User: The target is an acyltransferase from Nevskiaceae, possibly just one domain of it, and the binder is a 63-residue minibinder.

Target: MVDTTPPADAEPAPAAVSGVVAFTEHAVLVARAARMDIVICSDTLDRRIYGDEAFVAAVRSFVLAHRRARLRVLVRRPGTTMRGAHRLVELGRALSSRIEFREPLPERTLSQDEYLLADEKALLLRSSPEEIDAKYLPHAPLDARQMLRTFNAIWEESVPAQELRDLRL

Starting binder: GYPRPKTDAEIDAVFEAFIPAIVAKLAAPGGRLTEDEIAFVRMFYEVDPDSREVLRYLLDQAQ

The two are predicted to dock like this:
Amino acid sequence: MVDTTPPADAEPAPAAVSGVVAFTEHAVLVARAARMDIVICSDTLDRRIYGDEAFVAAVRSFVLAHRRARLRVLVRRPGTTMRGAHRLVELGRALSSRIEFREPLPERTLSQDEYLLADEKALLLRSSPEEIDAKYLPHAPLDARQMLRTFNAIWEESVPAQELRDLRL
Amino acid sequence: GYPRPKTDAEIDAVFEAFIPAIVAKLAAPGGRLTEDEIAFVRMFYEVDPDSREVLRYLLDQAQ
């Protein structure tokens, strides 16, 4: 075989993603690549995804390695998130200057979108918590900026997710 | 070491110059900080109130 330069291992490509395991693997990829900002919008912050050890380790490294790095999490139903130990919530308690959880106002909870967005360009999204099919868009700055504007608008009027702050009850 | 950073820009620069390597070292299995690295983190804890939580976290991980 002639060794003439294979492609393919340079930059991640967009992908259709199916199922909790694949979604979680791609969430880890997004968090490992992040350098500036991560936002999560989720109904219950599914423990199988956002409580995964590799994902939480990637987030930990991200928020520790950059003085201005932030993780912001909108959780539409934080009471359900409280049903057991959650590694990301525990990390957020330990690093509260870098990781913040908010609950949107009730009129903003009609959307069911589940997404993880990093650095105004990388997206992992699905249309609802029950949807198994997702899209991984590692370089989609136009879509990411549009979604981030919506996230920020909701974030600014949102309140602290009090259930996640009282996890020792 | 060298002069303590005083301005926010100087603090940013010192953080970005040293902390990412410390984080990477501690993320590796069995990773440990040298005495000099621990001393740096303790010094920086005193000069950067905005990073105090992160720096305490790193000191706790270094044990």
């Amino acid at each position: 075989m002639v060794d003439t330069t294979p492609p393919a291992d340079a930059e991640p490509a967009p992908a259709a993603v199916s199922g909790v395991v694949a979604f979680t693997e791609h969430a880890v990829l997004v968090a490992r690549a992040a350098r500036m900002d991560i936002v999560i919008c989720s109904d219950t912050l599914d423990r199988r995804i956002y409580g995964d050890e590799a994902f939480v380790a990637a987030v930990r490294s991200f928020v520790l390695a950059h003085r201005r790095a932030r993780l912001r999490v909108l959780v539409r139903r934080p009471g359900t998130t409280m049903r057991g130990a959650h590694r990301l919530v525990e990390l957020g308690r330990a690093l509260s200057s870098r990781i913040e959880f908010r609950e949107p106002l009730p009129e903003r909870t009609l959307s069911q979108d589940e997404y993880l967005l990093a650095d105004e360009k990388a997206l992992l999204l699905r249309s609802s918590p029950e949807e198994i099919d997702a899209k991984y868009l590692p370089h989609a700055p136009l879509d990411a900026r549009q979604m981030l504007r919506t996230f920020n608008a909701i974030w600014e009027e949102s309140v602290p997710a009090q259930e996640l702050r009282d996890l020792r009850l | 070491g060298y002069p303590r950073p005083k301005t926010d820009a100087e603090i940013d620069a010192v953080f970005e110059a040293f902390i990412p390597a410390i984080v990477a070292k501690l993320a590796a299995p069995g990773g440990r900080l040298t005495e000099d690295e621990i001393a740096f983190v303790r010094m920086f804890y005193e000069v950067d109130p905005d990073s105090r939580e992160v720096l305490r976290y790193l000191l706790d991980q270094a044990q």

What site does the binder occupy?

Advisor: It covers a helical patch of the target that includes Leu64 and Ala65, plus two loop stretches, His66 to Arg68 and Leu95 to Arg98. The binder meets them with helices 1 and 3 and the loop before helix 3. All structures here are computer models, and the effects on binding are predicted from them, not measured.

Residues mentioned with numbers of 60 or above are the target's, and the rest are the binder's. Each mutant is compared with the parent, the best design so far.

User: Give a verdict on D50E: tighter, looser, or same binding?

Advisor: Looser, by prediction. In the binder's loop, Asp50 forms a salt bridge with target Arg67 and a backbone hydrogen bond to Arg98. Glutamate keeps only the bridge, and helix 1 loses some contacts too. The longer side chain may shift how the binder sits.

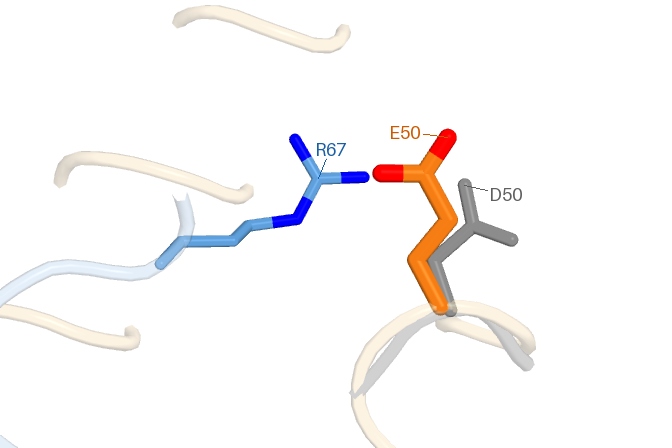
D50E beside target Arg67, with the old side chain gray, the new one orange and target residues blue. Each close-up shows one of several predicted models, with close polar atoms joined by dashes; the text follows the consensus of the predictions, so the two can differ.

User: How would F15Q change the interaction with the target?

Advisor: It is expected to weaken it greatly. Phe15, in helix 1, lies against target Ala65, His66 and Arg67. Glutamine still touches them and adds hydrogen bonds to the target's backbone, but the binder's Asp8, Asp12 and Glu16 lose contacts. Polar bonds seem a poor substitute for the flat ring.

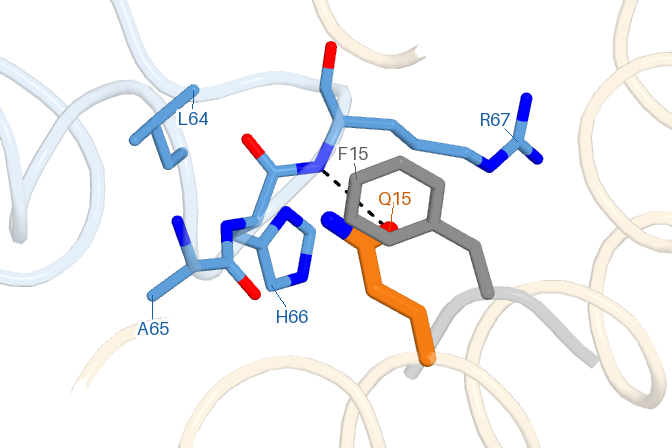
F15Q with target Leu64 through Arg67.

User: How do D8N, E16L, P20R and V23I together change affinity?

Advisor: They are predicted to lower it sharply. In the parent, Asp8 pairs with target Arg67 and Arg68, Glu16 hydrogen-bonds to His66 and the Arg67 backbone, and Pro20 and Val23 cover Ala65. The mutant cannot be placed reliably, so no single mutation can be blamed.

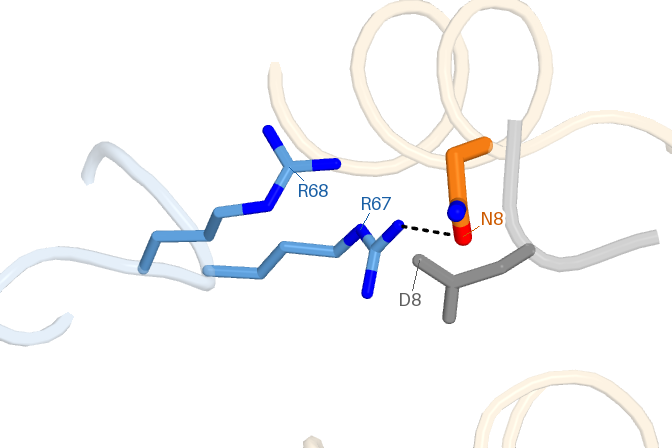
D8N with target Arg67 and Arg68.

User: Would you keep the F15L mutant or drop it?

Advisor: Drop it; predicted binding suffers badly. Leucine holds on to target Arg67 but not Ala65 or His66. The binder's Ile19 gains contact with Leu64, while Pro20 and Val23 leave Ala65. Being hydrophobic is apparently not enough at position 15.

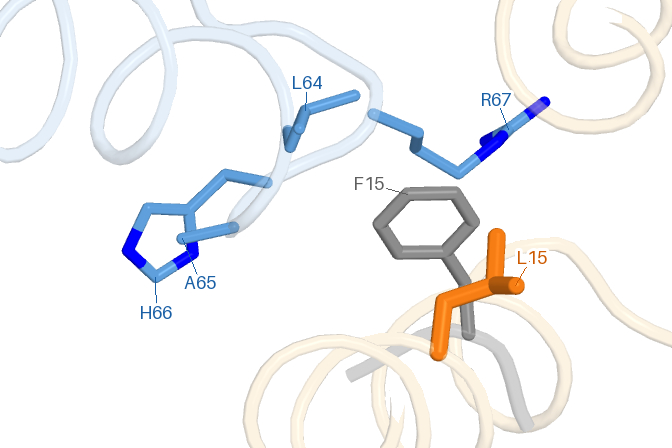
F15L with target Leu64 through Arg67.

User: Briefly: F15M and binding?

Advisor: It impairs modelled binding severely. Methionine is flexible, yet of the ring's partners it too retains only target Arg67, and the binder's Pro20 and Val23 again lose Ala65. This suggests the ring's shape matters.

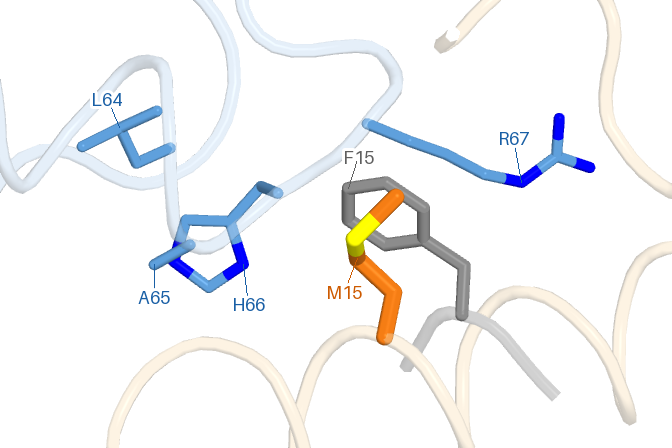
F15M with target Leu64 through Arg67.

User: What is the verdict on F15Y, E16H, S51K and E53D: tighter, looser, or the same?

Advisor: Much looser, as computed. Tyr15 gains a hydrogen bond to the target's Leu64 backbone but leaves Ala65, and His16 touches His66 without the old hydrogen bond. Lys51 brings positive charge close to target Arg98, while the shorter Asp53 loses part of glutamate's hold on Ser96. Repulsion and lost reach are plausible causes, though neither is isolated.

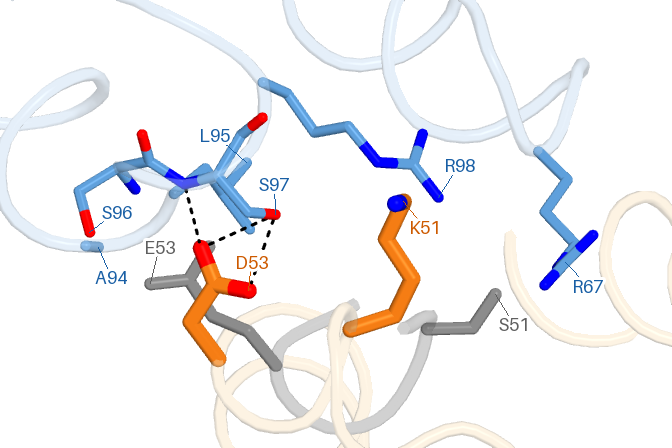
E53D and S51K with target Arg67 and Ala94 through Arg98.

User: How would I11L, D12F, F15V and E16I change the interaction?

Advisor: The prediction is a far weaker one. All four original residues contact target Arg67, and the mutant has no trustworthy bound position. Removing two acids and the ring at position 15 probably leaves that basic loop poorly matched.

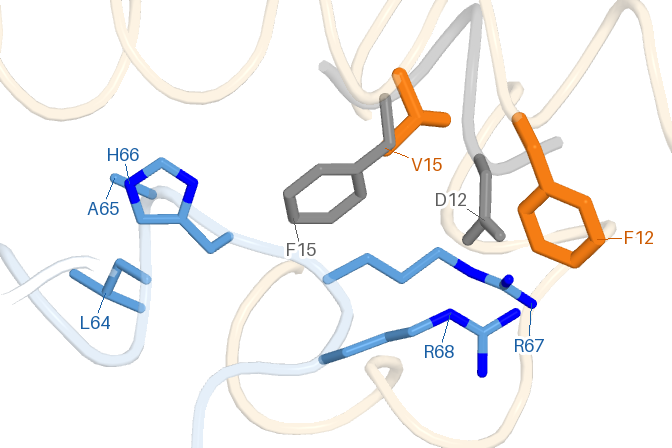
D12F and F15V with target Leu64 through Arg68, the mutant overlaid on the parent's pose.

User: What do V23Y, E53T, V54M and Y57L do to affinity?

Advisor: They lower predicted affinity steeply. The parent's Val23, Val54 and Tyr57 gather around target Leu64, while Glu53 hydrogen-bonds to Ser96 and Ser97. Both patches change at once, and the mutant's placement is too uncertain to show which matters more.

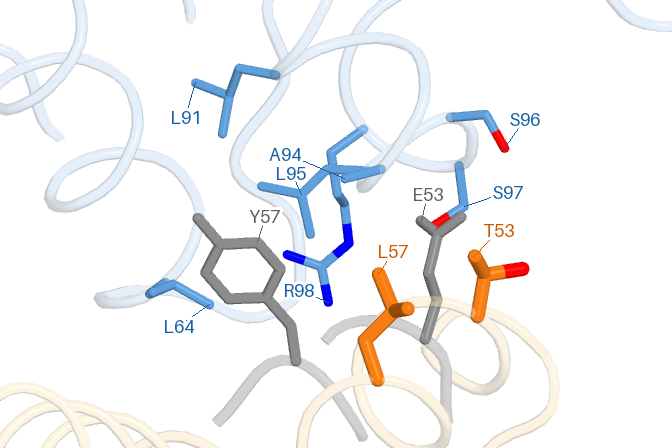
E53T and Y57L with target Leu64, Leu91 and Ala94 through Arg98.

User: Keep D12E or drop it?

Advisor: Keep it; predicted binding improves, and this mutant becomes the parent. Like aspartate, Glu12 in helix 1 rests against target Arg67 and forms salt bridges with Arg67 and Arg68. The contacts therefore don't explain the gain, though extra length might ease the pairing.

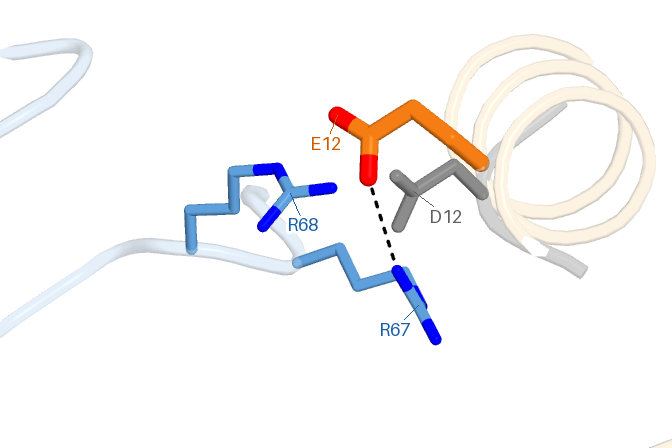
D12E with target Arg67 and Arg68.

User: Briefly: D8R, E12D, D48I and Y57F, and binding?

Advisor: They are predicted to impair it heavily. Arg8 replaces salt bridges with a like charge near target Arg68, Asp12 pairs only with Arg67, and Ile48 gives up the bridge Asp48 makes to Arg67. Phe57 keeps its packing but cannot hydrogen-bond to Arg60. The poorer charge match is a likely contributor.

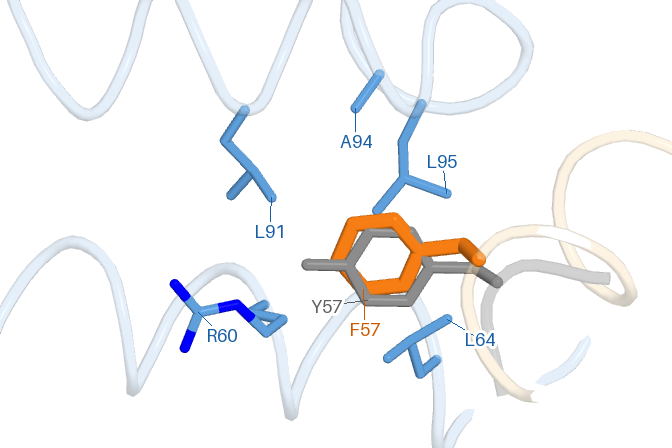
Y57F with target Arg60, Leu64, Leu91, Ala94 and Leu95.

User: Give a verdict on F15R: tighter, looser, or the same?

Advisor: Far looser, in the model. Arg15 loses the ring's contacts with target Ala65 and His66 and sets a positive charge against Arg67. The binder's Asp8 also loses its salt bridges and Ile11 its packing, consistent with repulsion disturbing the area.

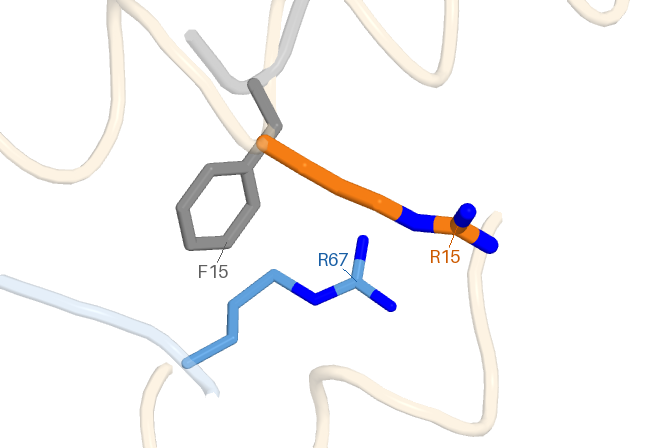
F15R with target Arg67, the parent overlaid on the mutant's pose.

User: How would F15Y, Y45K, V54P and L58I change the interaction?

Advisor: They are expected to strengthen it, and all four join D12E in the new parent. Tyr15 keeps the ring's packing and adds a hydrogen bond to the target's Leu64 backbone. In helix 3, Pro54 retains Arg98 but not Leu64, which Ile58 still touches. Position 45, in helix 2, has no steady contact before or after, and the binder's Ser51 gains a hydrogen bond to Arg98. The new bonds may help, but no one mutation can take the credit.

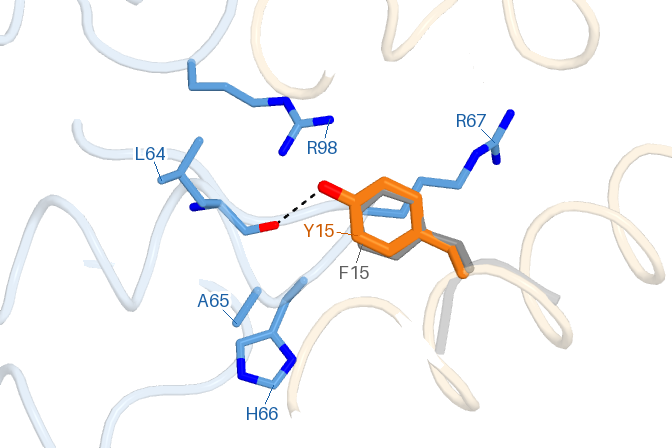
F15Y with target Leu64 through Arg67, and Arg98.

User: How does E16D change affinity?

Advisor: It leaves predicted affinity about unchanged, so the parent stays. The shorter Asp16 keeps the hydrogen bond to the target's Arg67 backbone but loses His66, and the binder's Glu12 loses its bridge to Arg67. The contacts don't show why this costs so little.

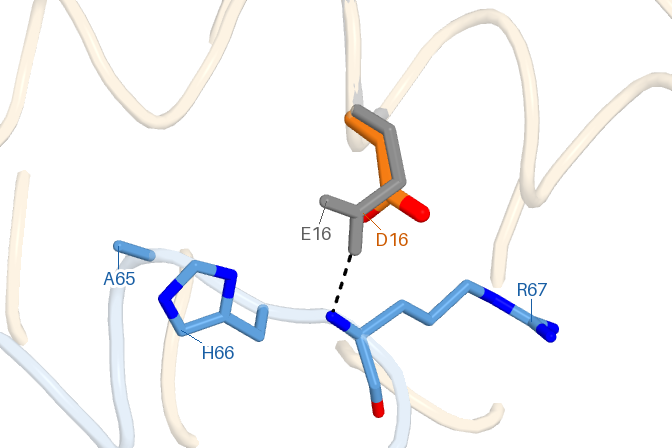
E16D with target Ala65, His66 and Arg67.

User: Would you keep I11Q or drop it?

Advisor: Either way; computed binding hardly shifts, and Ile11 stays. Glutamine exchanges packing against target Arg67 for a hydrogen bond to it, and the binder's Tyr15 picks up packing with Leu64. It looks like an even trade.

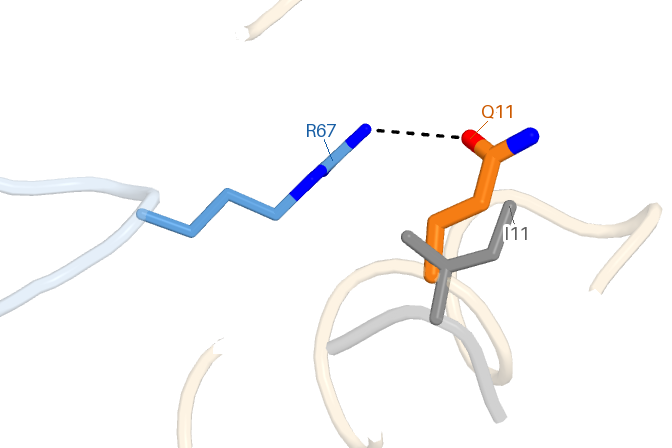
I11Q with target Arg67.

User: Briefly: Y15H and binding?

Advisor: No clear effect is predicted, so Tyr15 stays. Histidine still lies against target His66 and Arg67, though it loses Ala65 and the Leu64 bond. The binder's Glu16 loses its hydrogen bonds, while Asp50 regains one to Arg98. A smaller aromatic ring may be enough in this parent.

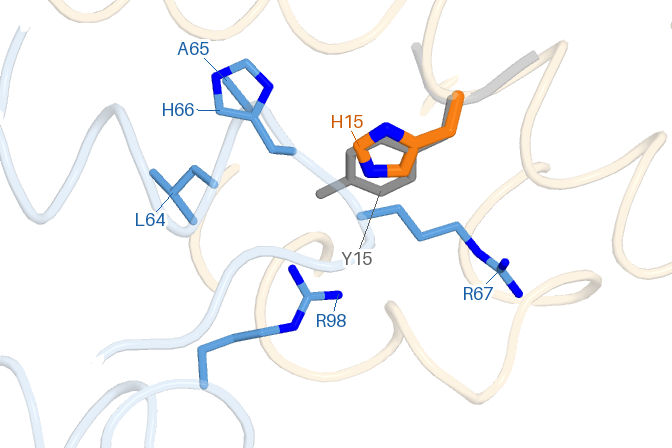
Y15H with target Leu64 through Arg67, and Arg98.

User: Tighter, looser, or the same with I11V, V23A, R56H and I58T?

Advisor: Much looser, by prediction. The parent's Ile11 touches target Arg67, Val23 and Ile58 meet Leu64, and Arg56 only grazes Ala94. Shrinking three nonpolar side chains may strip away packing, but there is no dependable model of this complex to confirm it.

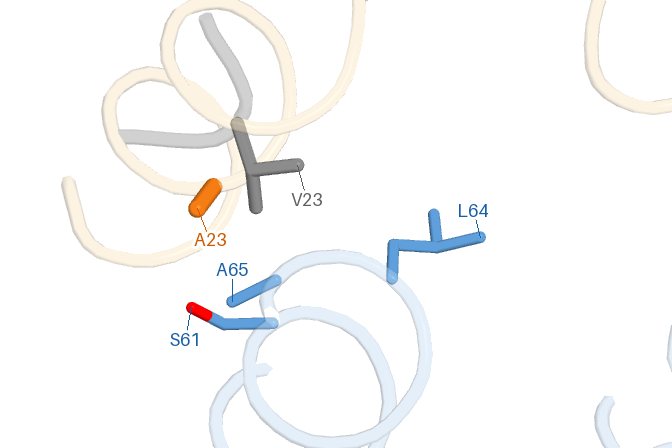
V23A with target Ser61, Leu64 and Ala65.

User: How would E12D, V14F, Y15W and A27D change the interaction?

Advisor: They are predicted to weaken it. Asp12 keeps its salt bridges, position 14 still has no steady contact, and Asp27 gains a bridge to target Arg60. Trp15 keeps the Leu64 bond and reaches Arg98 but leaves Ala65, while the binder's Val23 loses Ser61 and Ala65. The bulky ring may displace helix 1, although undoing D12E could also explain the result.

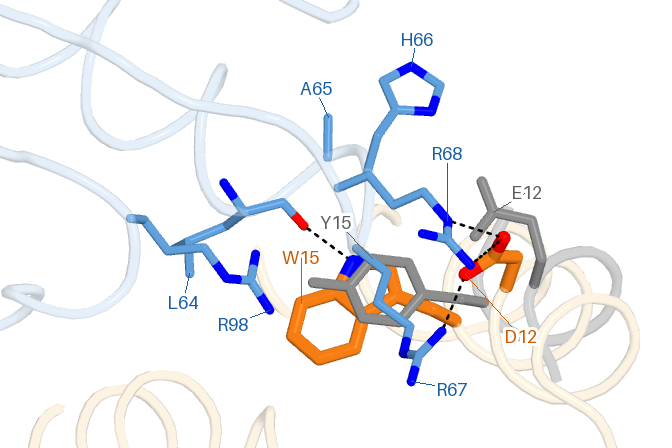
Y15W and E12D with target Leu64 through Arg68, and Arg98.

User: How does P54A change affinity?

Advisor: Modelled affinity stays about level, and the parent keeps Pro54. Proline presses against target Arg98, whereas alanine only brushes Leu64, Leu95 and Arg98. The binder's Glu53 loses packing with Ser97, but Tyr15 gains a hydrogen bond to Arg98, which may compensate.

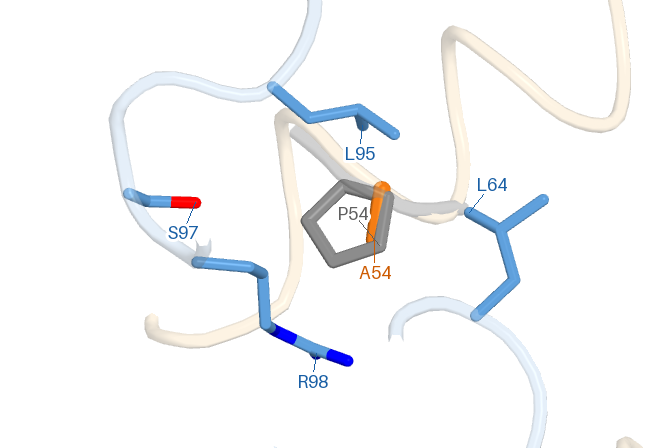
P54A with target Leu64, Leu95, Ser97 and Arg98.

User: Keep or drop the mutant with D8N, E12H, E53R and I58T?

Advisor: Drop it; predicted binding suffers greatly. It removes two acids that pair with target Arg67 and Arg68, reverses the charge facing Ser96 and Ser97, and shrinks a partner of Leu64. No reliable bound arrangement emerges, so a charge mismatch is only an inference.

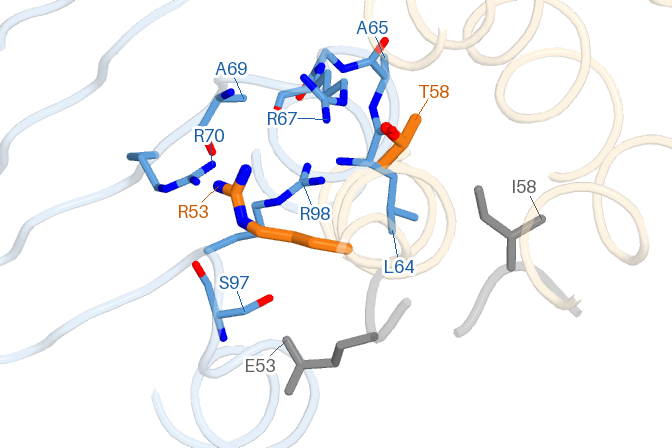
E53R and I58T near target Leu64 through Arg67, Ser97 and Arg98, the mutant overlaid on the parent's pose.

User: Which design comes out best overall?

Advisor: The one carrying D12E, F15Y, Y45K, V54P and L58I. It is predicted to bind better than the start, and its interface is modelled with confidence.

Final binder: GYPRPKTDAEIEAVYEAFIPAIVAKLAAPGGRLTEDEIAFVRMFKEVDPDSREPLRYILDQAQ

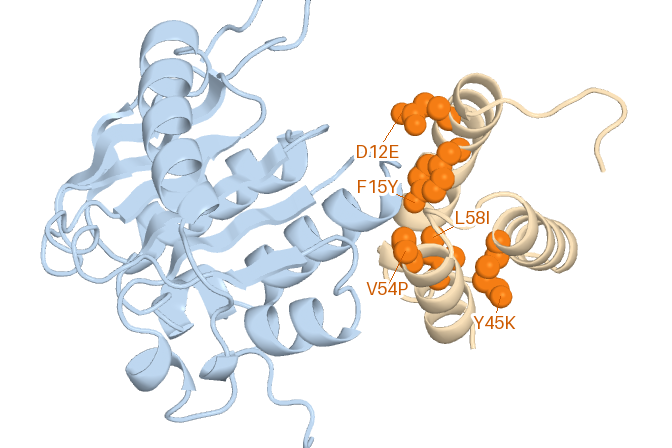
The whole final complex, with the target pale blue, the binder pale orange and side chains that differ from the start as orange spheres.

User: What does this target want from a binder?

Advisor: The predictions favor acids at binder positions 8, 12, 48 and 50, gathered around target Arg67 and Arg68. Length matters as well as charge: glutamate is preferred at 12 and aspartate at 50.

At position 15 they favor an aromatic ring against target His66 and Arg67. The best design has tyrosine, and histidine does about as well. Glutamine, leucine, methionine and arginine all fall far below phenylalanine.

The favored design also keeps Glu53 hydrogen-bonded to target Ser96 and Ser97, with Pro20, Val23, Tyr57 and Ile58 covering the patch around Leu64 and Ala65. The evidence here is less direct, because these positions change only in groups. There is room for glutamine at 11, aspartate at 16 or alanine at 54.

The predictions argue against placing positive charge near the target's arginines, removing several interface acids together, or trimming several nonpolar contacts at once.